# Designing a minibinder against a GNAT family acetyltransferase

The target is a GNAT family acetyltransferase from Cytophagales.

Target sequence: MKQLVYTTLHGPQEIKQLLALQQRNLPVNISTSEAHEQGFVTVEHDFELMQAMNSTEAHIIAKDGDTVVGYCLVMLESFQDRIPVLQPMFDLFGNLSYRQKPLSDYCFFVMGQVCIDKAYRGQGVFDGMYAQLGQVYGSKYDFVVTEVATRNQRSIKAHARVGFQLLHQYTDPRGEAWDIILWDF

Starting minibinder: GRKTVMLKLRDSRNGRTFFLRVDYDPDDPAEREAFLELLRYLRSRESSGGEDFTEAALVRFARELEERVQ

This is the structural model for those sequences.
Amino acid sequence: MKQLVYTTLHGPQEIKQLLALQQRNLPVNISTSEAHEQGFVTVEHDFELMQAMNSTEAHIIAKDGDTVVGYCLVMLESFQDRIPVLQPMFDLFGNLSYRQKPLSDYCFFVMGQVCIDKAYRGQGVFDGMYAQLGQVYGSKYDFVVTEVATRNQRSIKAHARVGFQLLHQYTDPRGEAWDIILWDF
Amino acid sequence: GRKTVMLKLRDSRNGRTFFLRVDYDPDDPAEREAFLELLRYLRSRESSGGEDFTEAALVRFARELEERVQ
Repeated sequence: MKQLVYTTLHGPQEIKQLLALQQRNLPVNISTSEAHEQGFVTVEHDFELMQAMNSTEAHIIAKDGDTVVGYCLVMLESFQDRIPVLQPMFDLFGNLSYRQKPLSDYCFFVMGQVCIDKAYRGQGVFDGMYAQLGQVYGSKYDFVVTEVATRNQRSIKAHARVGFQLLHQYTDPRGEAWDIILWDF
Repeated sequence: GRKTVMLKLRDSRNGRTFFLRVDYDPDDPAEREAFLELLRYLRSRESSGGEDFTEAALVRFARELEERVQ
């Protein structure tokens, strides 16, 4: 019998474990073959930023016992200045509509980053973390938004399985195409 | 074959909902009995008013059951 827990991030030890997991999955610390097959994270956070974000709305984590093995970052628009690489997406929000209304008419948040420890991939952790995210936030927010590189078909399919739908596509200043996707709770 | 069960639970101390995912083999008598004991534990805590029904306590109990099954 094996167990995992899906829950909200509680305290500083879990923040440290989350940051260590993020560090292991940065491009500089992952092989080219692993990056191609499994993906990688493109944004690095520090402890102070992670704590500030978690204090406003708690992040979602997966744990094996006391060990953080996956996370989904919950990010409000108020933090956009702290994560410049996501600015092209945030700039678009003012011009987007959903169901014939401006995005600003809704209460929503951004899933800023999803990451799963290599040893736990392909085991339903992704779906379990999103189930927890929906349970925690689904009555408070209208939907959650995230972006996925259009070329990352594995991530696009995984998010579609959760219930995300395409909202908008754009090309960033570096020439990368992105899907902005939305999960209506 | 092995089963995955998702249990939606509420921490009695902070009121937060969490999910416990349990993977077990119902054809293995030891694993089946451990899972049934976990369900009995959950039921007993529901009956006793739930004051000590926390995420930490549940994880600790479930880990003890896991260790007995080896």

All structures and binding effects described here are computed, and none has been measured.

## The binder's second helix and second strand

What does V59->D do in the binder's second helix? It is predicted to weaken binding greatly. V59 lightly brushes the target's V5 and G65, and the mutant has no reliable modelled pose. A charged carboxylate probably sits poorly beside the nonpolar V5.

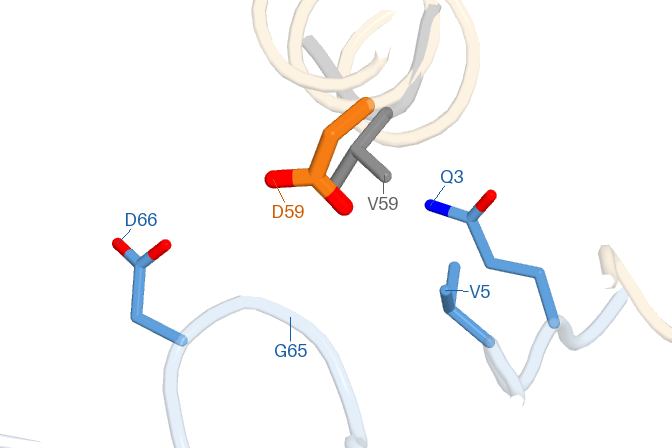
V59->D on the earlier pose near target Q3, V5, G65 and D66, with the old side chain gray, the new one orange and the target's residues blue. The close-ups each come from a single predicted structure, whose polar contacts are dashed; the text goes by what most predictions agree on, which may be fewer bonds.

How does a design with D23->E, E55->D and V69->L fare? It is expected to be a weaker binder, and its placement is uncertain. In the incumbent (the best design so far), D23 pairs with the target's K2 backbone and V69 grazes target M1. E55 hydrogen-bonds to target T7 and forms a salt bridge with target K63. The shorter aspartate may fall short of these partners, though any of the mutations could be responsible.

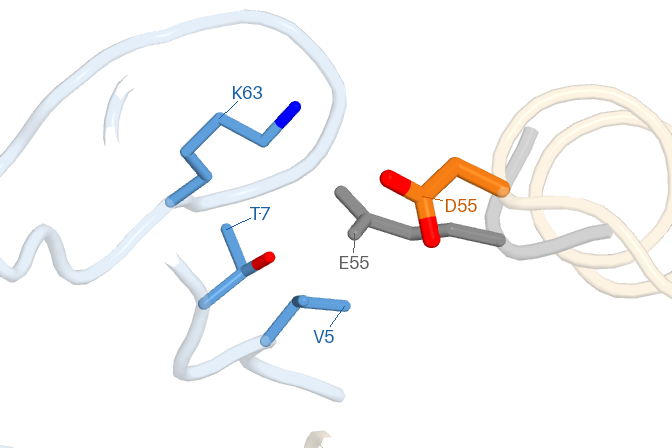
E55->D on the earlier pose, with target V5, T7 and K63.

What happens with F18->L, L20->K and R21->F in the second strand? Together they are predicted to be very damaging, leaving no dependable pose. This stretch lies along the target's first strand, with F18 against T7, L20 against Q3 and R21 against L4 and Y6. The mutations shrink an aromatic side chain, charge a nonpolar one and remove arginine's hydrogen-bonding tip, and their effects cannot be separated.

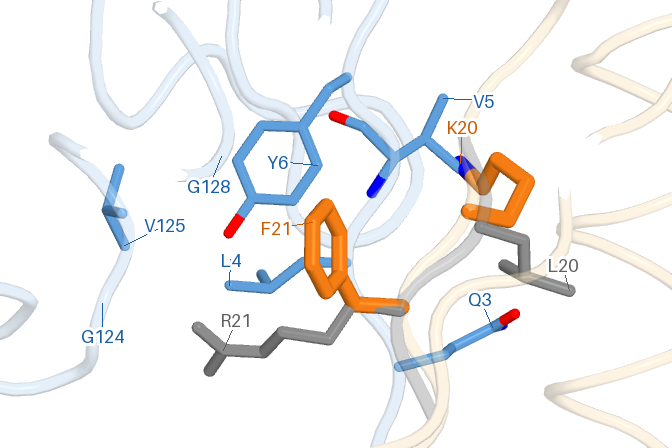
R21->F and L20->K on the earlier pose, with target Q3 through Y6, G124, V125 and G128.

## Around the target's first strand

What comes of K8->Q, V22->E and A34->W? The combination is predicted to diminish binding and cannot be placed with confidence. The binder's K8 rests on target Q135, while V22 and A34 both touch target M1. A charge or a bulky ring could spoil the nonpolar seat for that methionine.

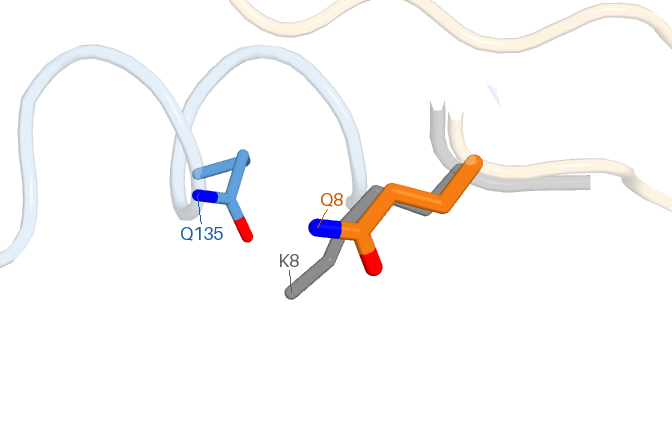
K8->Q on the earlier pose, with target Q135.

How do E31->A and R63->N affect the design? A much weaker binder is expected, with no clear pose. In the incumbent, E31 in the first helix hydrogen-bonds to the target's M1 backbone, and R63 in the second forms a salt bridge with target D66. Alanine cannot make that side-chain hydrogen bond, and asparagine has no charge.

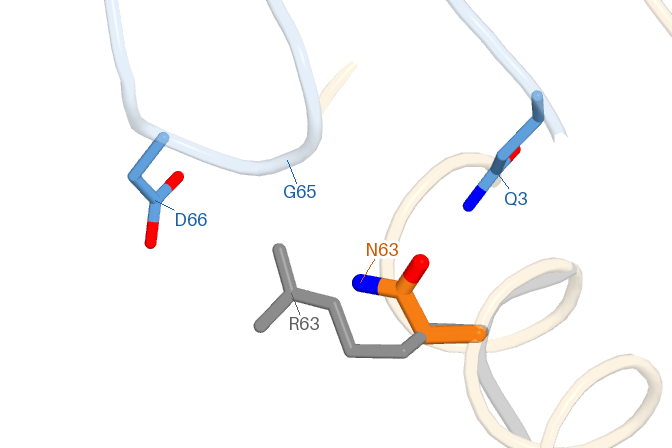
R63->N on the earlier pose, with target Q3, G65 and D66.

What does R21->I do alone? It is predicted to weaken binding, and the pose becomes uncertain. Besides pairing with the target's L4 backbone, R21 lies against L4 and Y6 and hydrogen-bonds to Y6 and the Q123 backbone. Isoleucine suits a strand but lacks arginine's reach and polar tip, which this site appears to use.

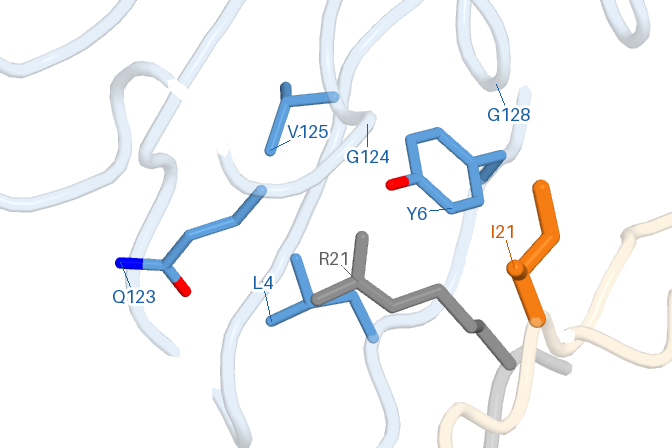
R21->I, with target L4, Y6, Q123 through V125, and G128.

And R63->N by itself? This mutation is predicted to be damaging, again without a trustworthy pose. Losing the attraction to target D66 is a plausible cause. The penalty is smaller than when E31->A accompanied it, suggesting that both mutations cost something there.

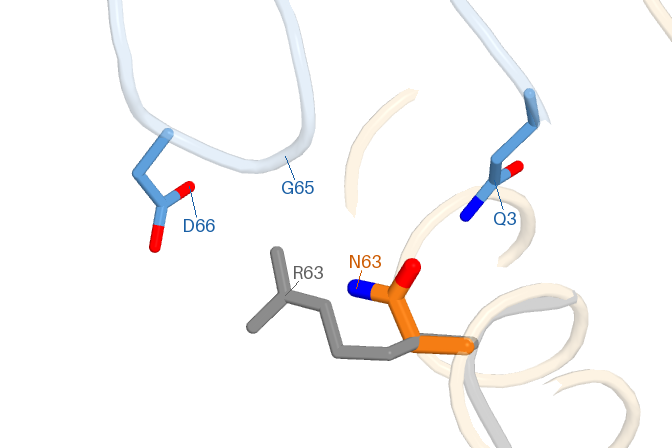
R63->N on the earlier pose, with target Q3, G65 and D66.

What follows from R16->Y, D23->S and E66->D? The design is expected to be a weaker binder, with its position on the target unresolved. The incumbent's R16 hydrogen-bonds to target T8, D23 pairs with target K2, and E66 skims target M1 through Q3. Both ends of the strand pairing change at once, along with the helix, so no single cause emerges.

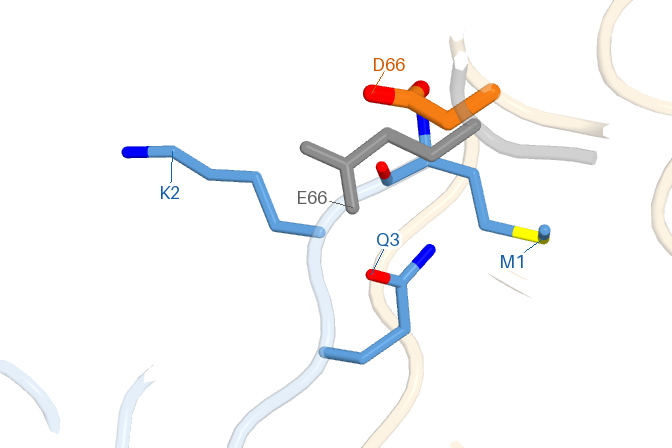
E66->D, with target M1, K2 and Q3.

How does M6->Q fare in the binder's first strand? It is predicted to diminish binding, and no convincing pose results. M6 lies against the target's Y6. Glutamine is about as long, but its polar amide is probably a poorer partner for the aromatic ring.

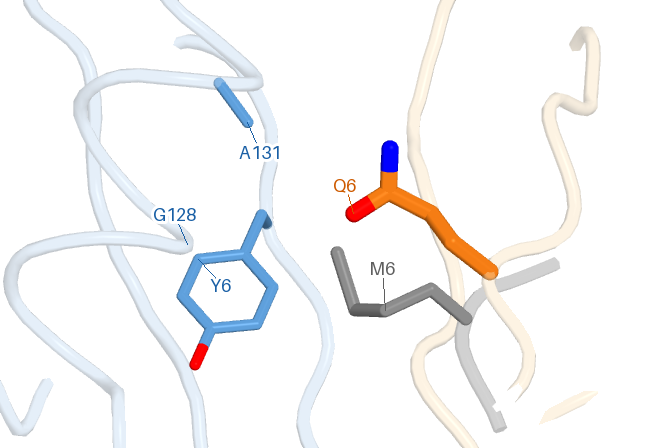
M6->Q, with target Y6, G128 and A131.

## The target's helix and N-terminus

What do T17->V and F19->I do in the second strand? The pair is predicted to boost binding greatly, and this design becomes the incumbent. V17 keeps the backbone hydrogen bond to target Q132 and the contact with Q135, and now also touches V136. I19 retains the backbone pairing with target Y6 and the packing on Y6, A131 and Q132, but gives up Q135. Compact, branched nonpolar residues favor strands and may fit this helix face better, although neither mutation can be credited alone.

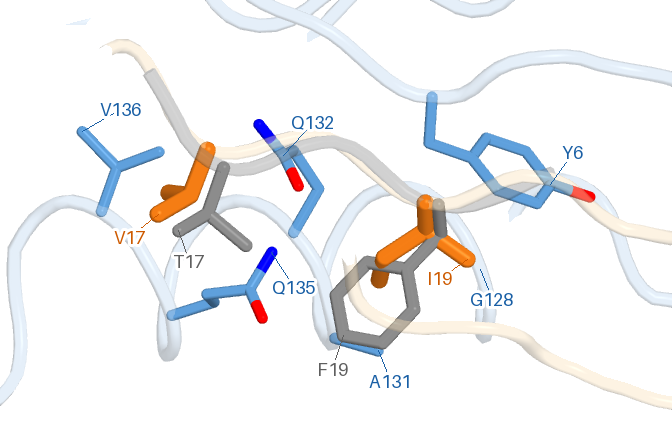
F19->I and T17->V, with target Y6, G128, A131, Q132, Q135 and V136.

What is the effect of E66->N in the second helix? It is predicted to strengthen binding and is carried forward. In the incumbent, E66 hydrogen-bonds to target Q3, whereas N66 lies against target M1 and bonds to its backbone. Unlike a carboxylate, an amide can donate as well as accept hydrogen bonds, which may suit this chain end. The predicted gain comes even though E31 loses its packing on target M1, and V59 on target V5.

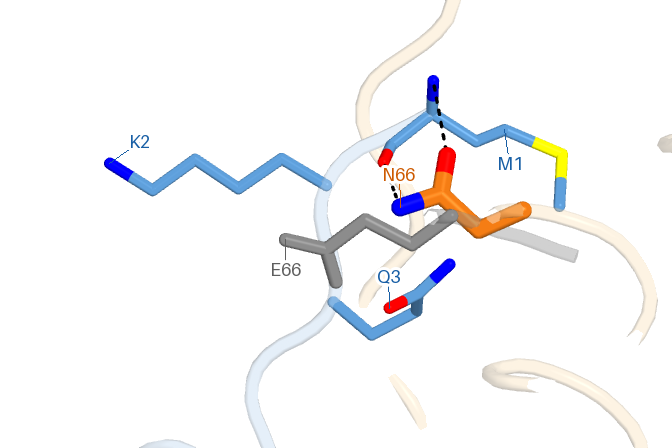
E66->N, with target M1, K2 and Q3.

How does the design respond to I19->D? It is expected to be a far weaker binder. D19 still pairs with and touches target Y6 but loses A131 and Q132. Elsewhere, the binder's F18 and E31 lose hydrogen bonds to target Q135 and M1, while L38 gains contact with M1 and N66 bonds to Q3. A short, charged side chain seems unable to fill the space between the target's strand and helix.

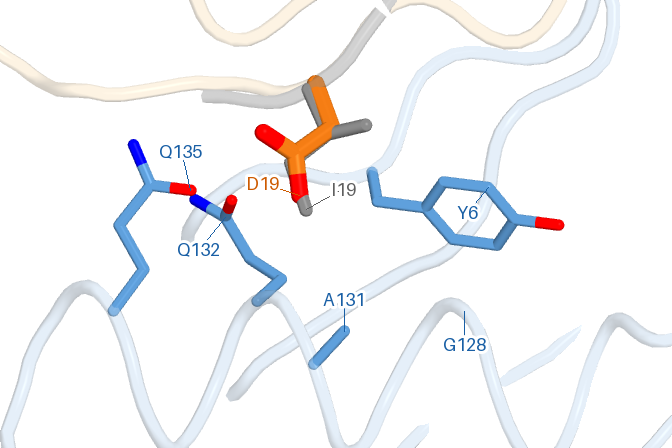
I19->D, with target Y6, G128, A131, Q132 and Q135.

## The second helix and the strand's flanks

What do K8->P, D52->G and V59->L bring? They are predicted to be advantageous, and all three enter the incumbent. L59 sits against target V5, which valine only grazed. P8 largely withdraws from target Q135, and loop position 52 has no lasting target contact before or after. N66 adds a hydrogen bond to target Q3, while E31 loses its bond to M1. Leucine's longer nonpolar reach is a plausible contributor, but it is not tested alone.

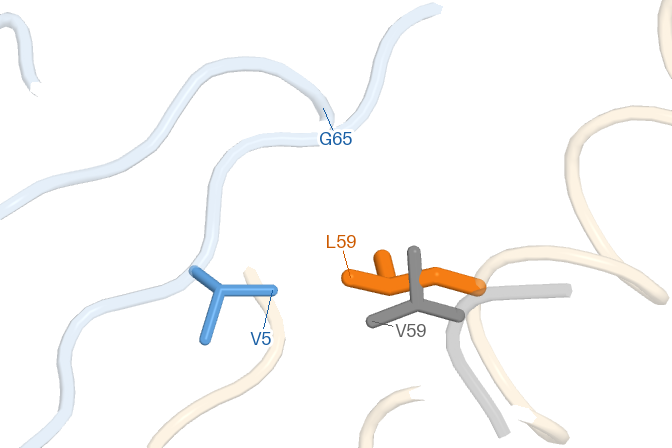
V59->L, with target V5 and G65.

What about A62->V, one helical turn along? It is predicted to be tolerated, with essentially no change, so the incumbent stays. Both residues rest on target Q3, and the added bulk finds no new partner.

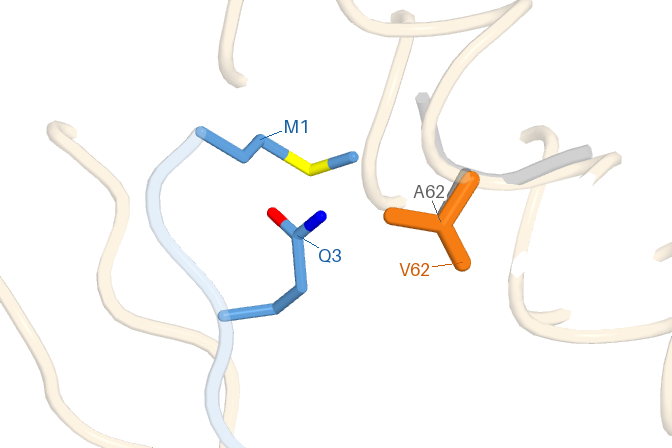
A62->V, with target M1 and Q3.

Where do R2->E, R16->N and R45->K leave the design? Predicted binding is about the same, and the mutations are not kept. N16 loses arginine's hydrogen bonds to target T8 and H10 and only brushes T8. Position 2 loses a faint contact with target M1 and K2, and position 45 stays clear of the target. The R16 bonds therefore look dispensable, unless the other mutations compensate.

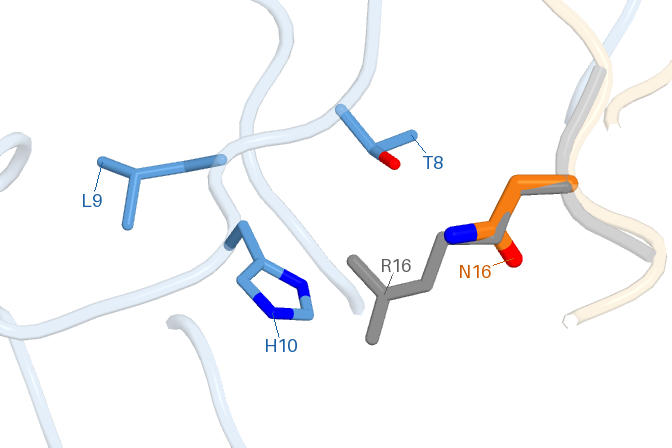
R16->N, with target T8, L9 and H10.

What does D23->E do on its own? It is predicted to weaken binding sharply. The backbone pairing with target K2 disappears, E23 makes no steady target contact, and L59 comes off target V5. The contacts do not explain why a slightly longer side chain should undo a backbone interaction.

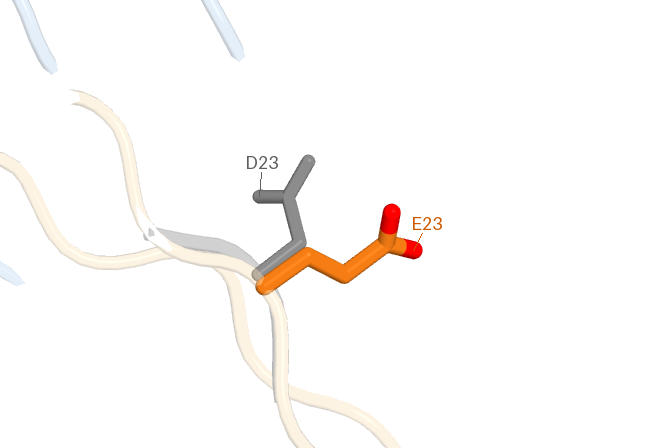
D23->E, with the earlier binder laid onto the new pose and no target residues drawn.

How do E55->I and A62->V work together? They are predicted to be very damaging, and the binder has no settled pose. E55 lies against target V5 and hydrogen-bonds to T7, a bond that isoleucine's side chain cannot make. Because A62->V alone was neutral in this same incumbent, E55->I is the likely cause.

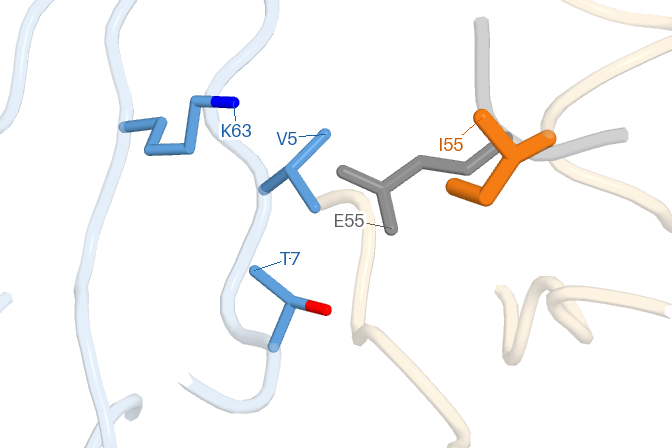
E55->I on the earlier pose, with target V5, T7 and K63.

What results from I19->M, V22->I and E31->H? A much weaker binder is expected, with no credible pose. The incumbent's I19 nestles against target Y6, A131 and Q132, while V22 touches target M1 and E31 grazes it. Flexible methionine may fit less well than branched isoleucine, or the larger I22 may crowd M1, but the mutations are not separated.

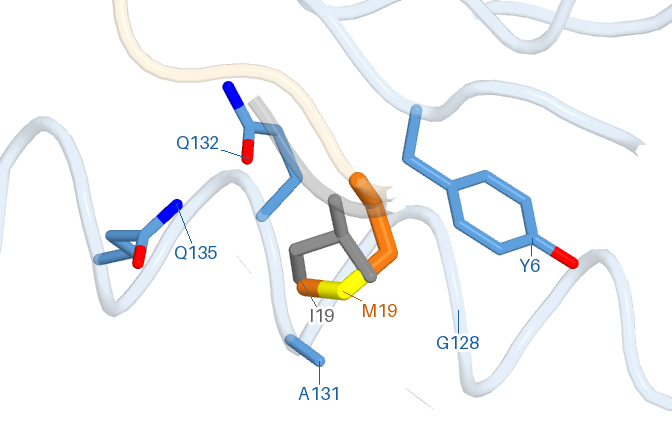
I19->M on the earlier pose, with target Y6, G128, A131, Q132 and Q135.

## The whole interface

The best design carries K8->P, T17->V, F19->I, D52->G, V59->L and E66->N. It is expected to be a much stronger binder than the starting design, and its interface is modelled with confidence.

Final minibinder: GRKTVMLPLRDSRNGRVFILRVDYDPDDPAEREAFLELLRYLRSRESSGGEGFTEAALLRFARELNERVQ

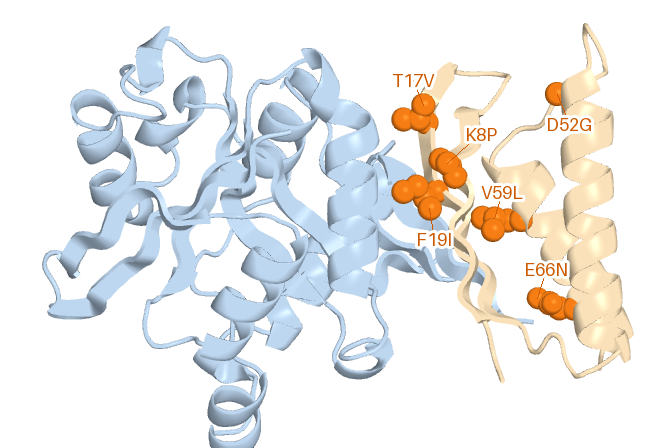
The final complex, with the target pale blue, the binder pale orange and the side chains that differ from the start as orange spheres.

The predictions favor a binder strand that pairs with the target's K2, L4 and Y6 through binder positions 23, 21 and 19. Along it they prefer aspartate at 23, the long, hydrogen-bonding arginine at 21, and the branched nonpolar pair V17 and I19 facing the target's helix. Beside the strand, the binder's M6 provides nonpolar cover for target Y6.

On the binder's second helix, the favored pattern is glutamate at 55 for target T7, a nonpolar residue at 59 for V5, alanine or valine at 62, and asparagine at 66 for M1 and Q3. R63 also appears worth keeping, although its starting salt bridge is not among the final contacts. The binder's V22, Y24, A34, L38 and L65 surround target M1, but their individual worth is untested.

The predictions argue against aspartate at 19 or 59, glutamine at 6, glutamate at 23, and side chains that cannot hydrogen-bond at 21 or 55. Even a mutation that preserves charge can be costly where the strands pair.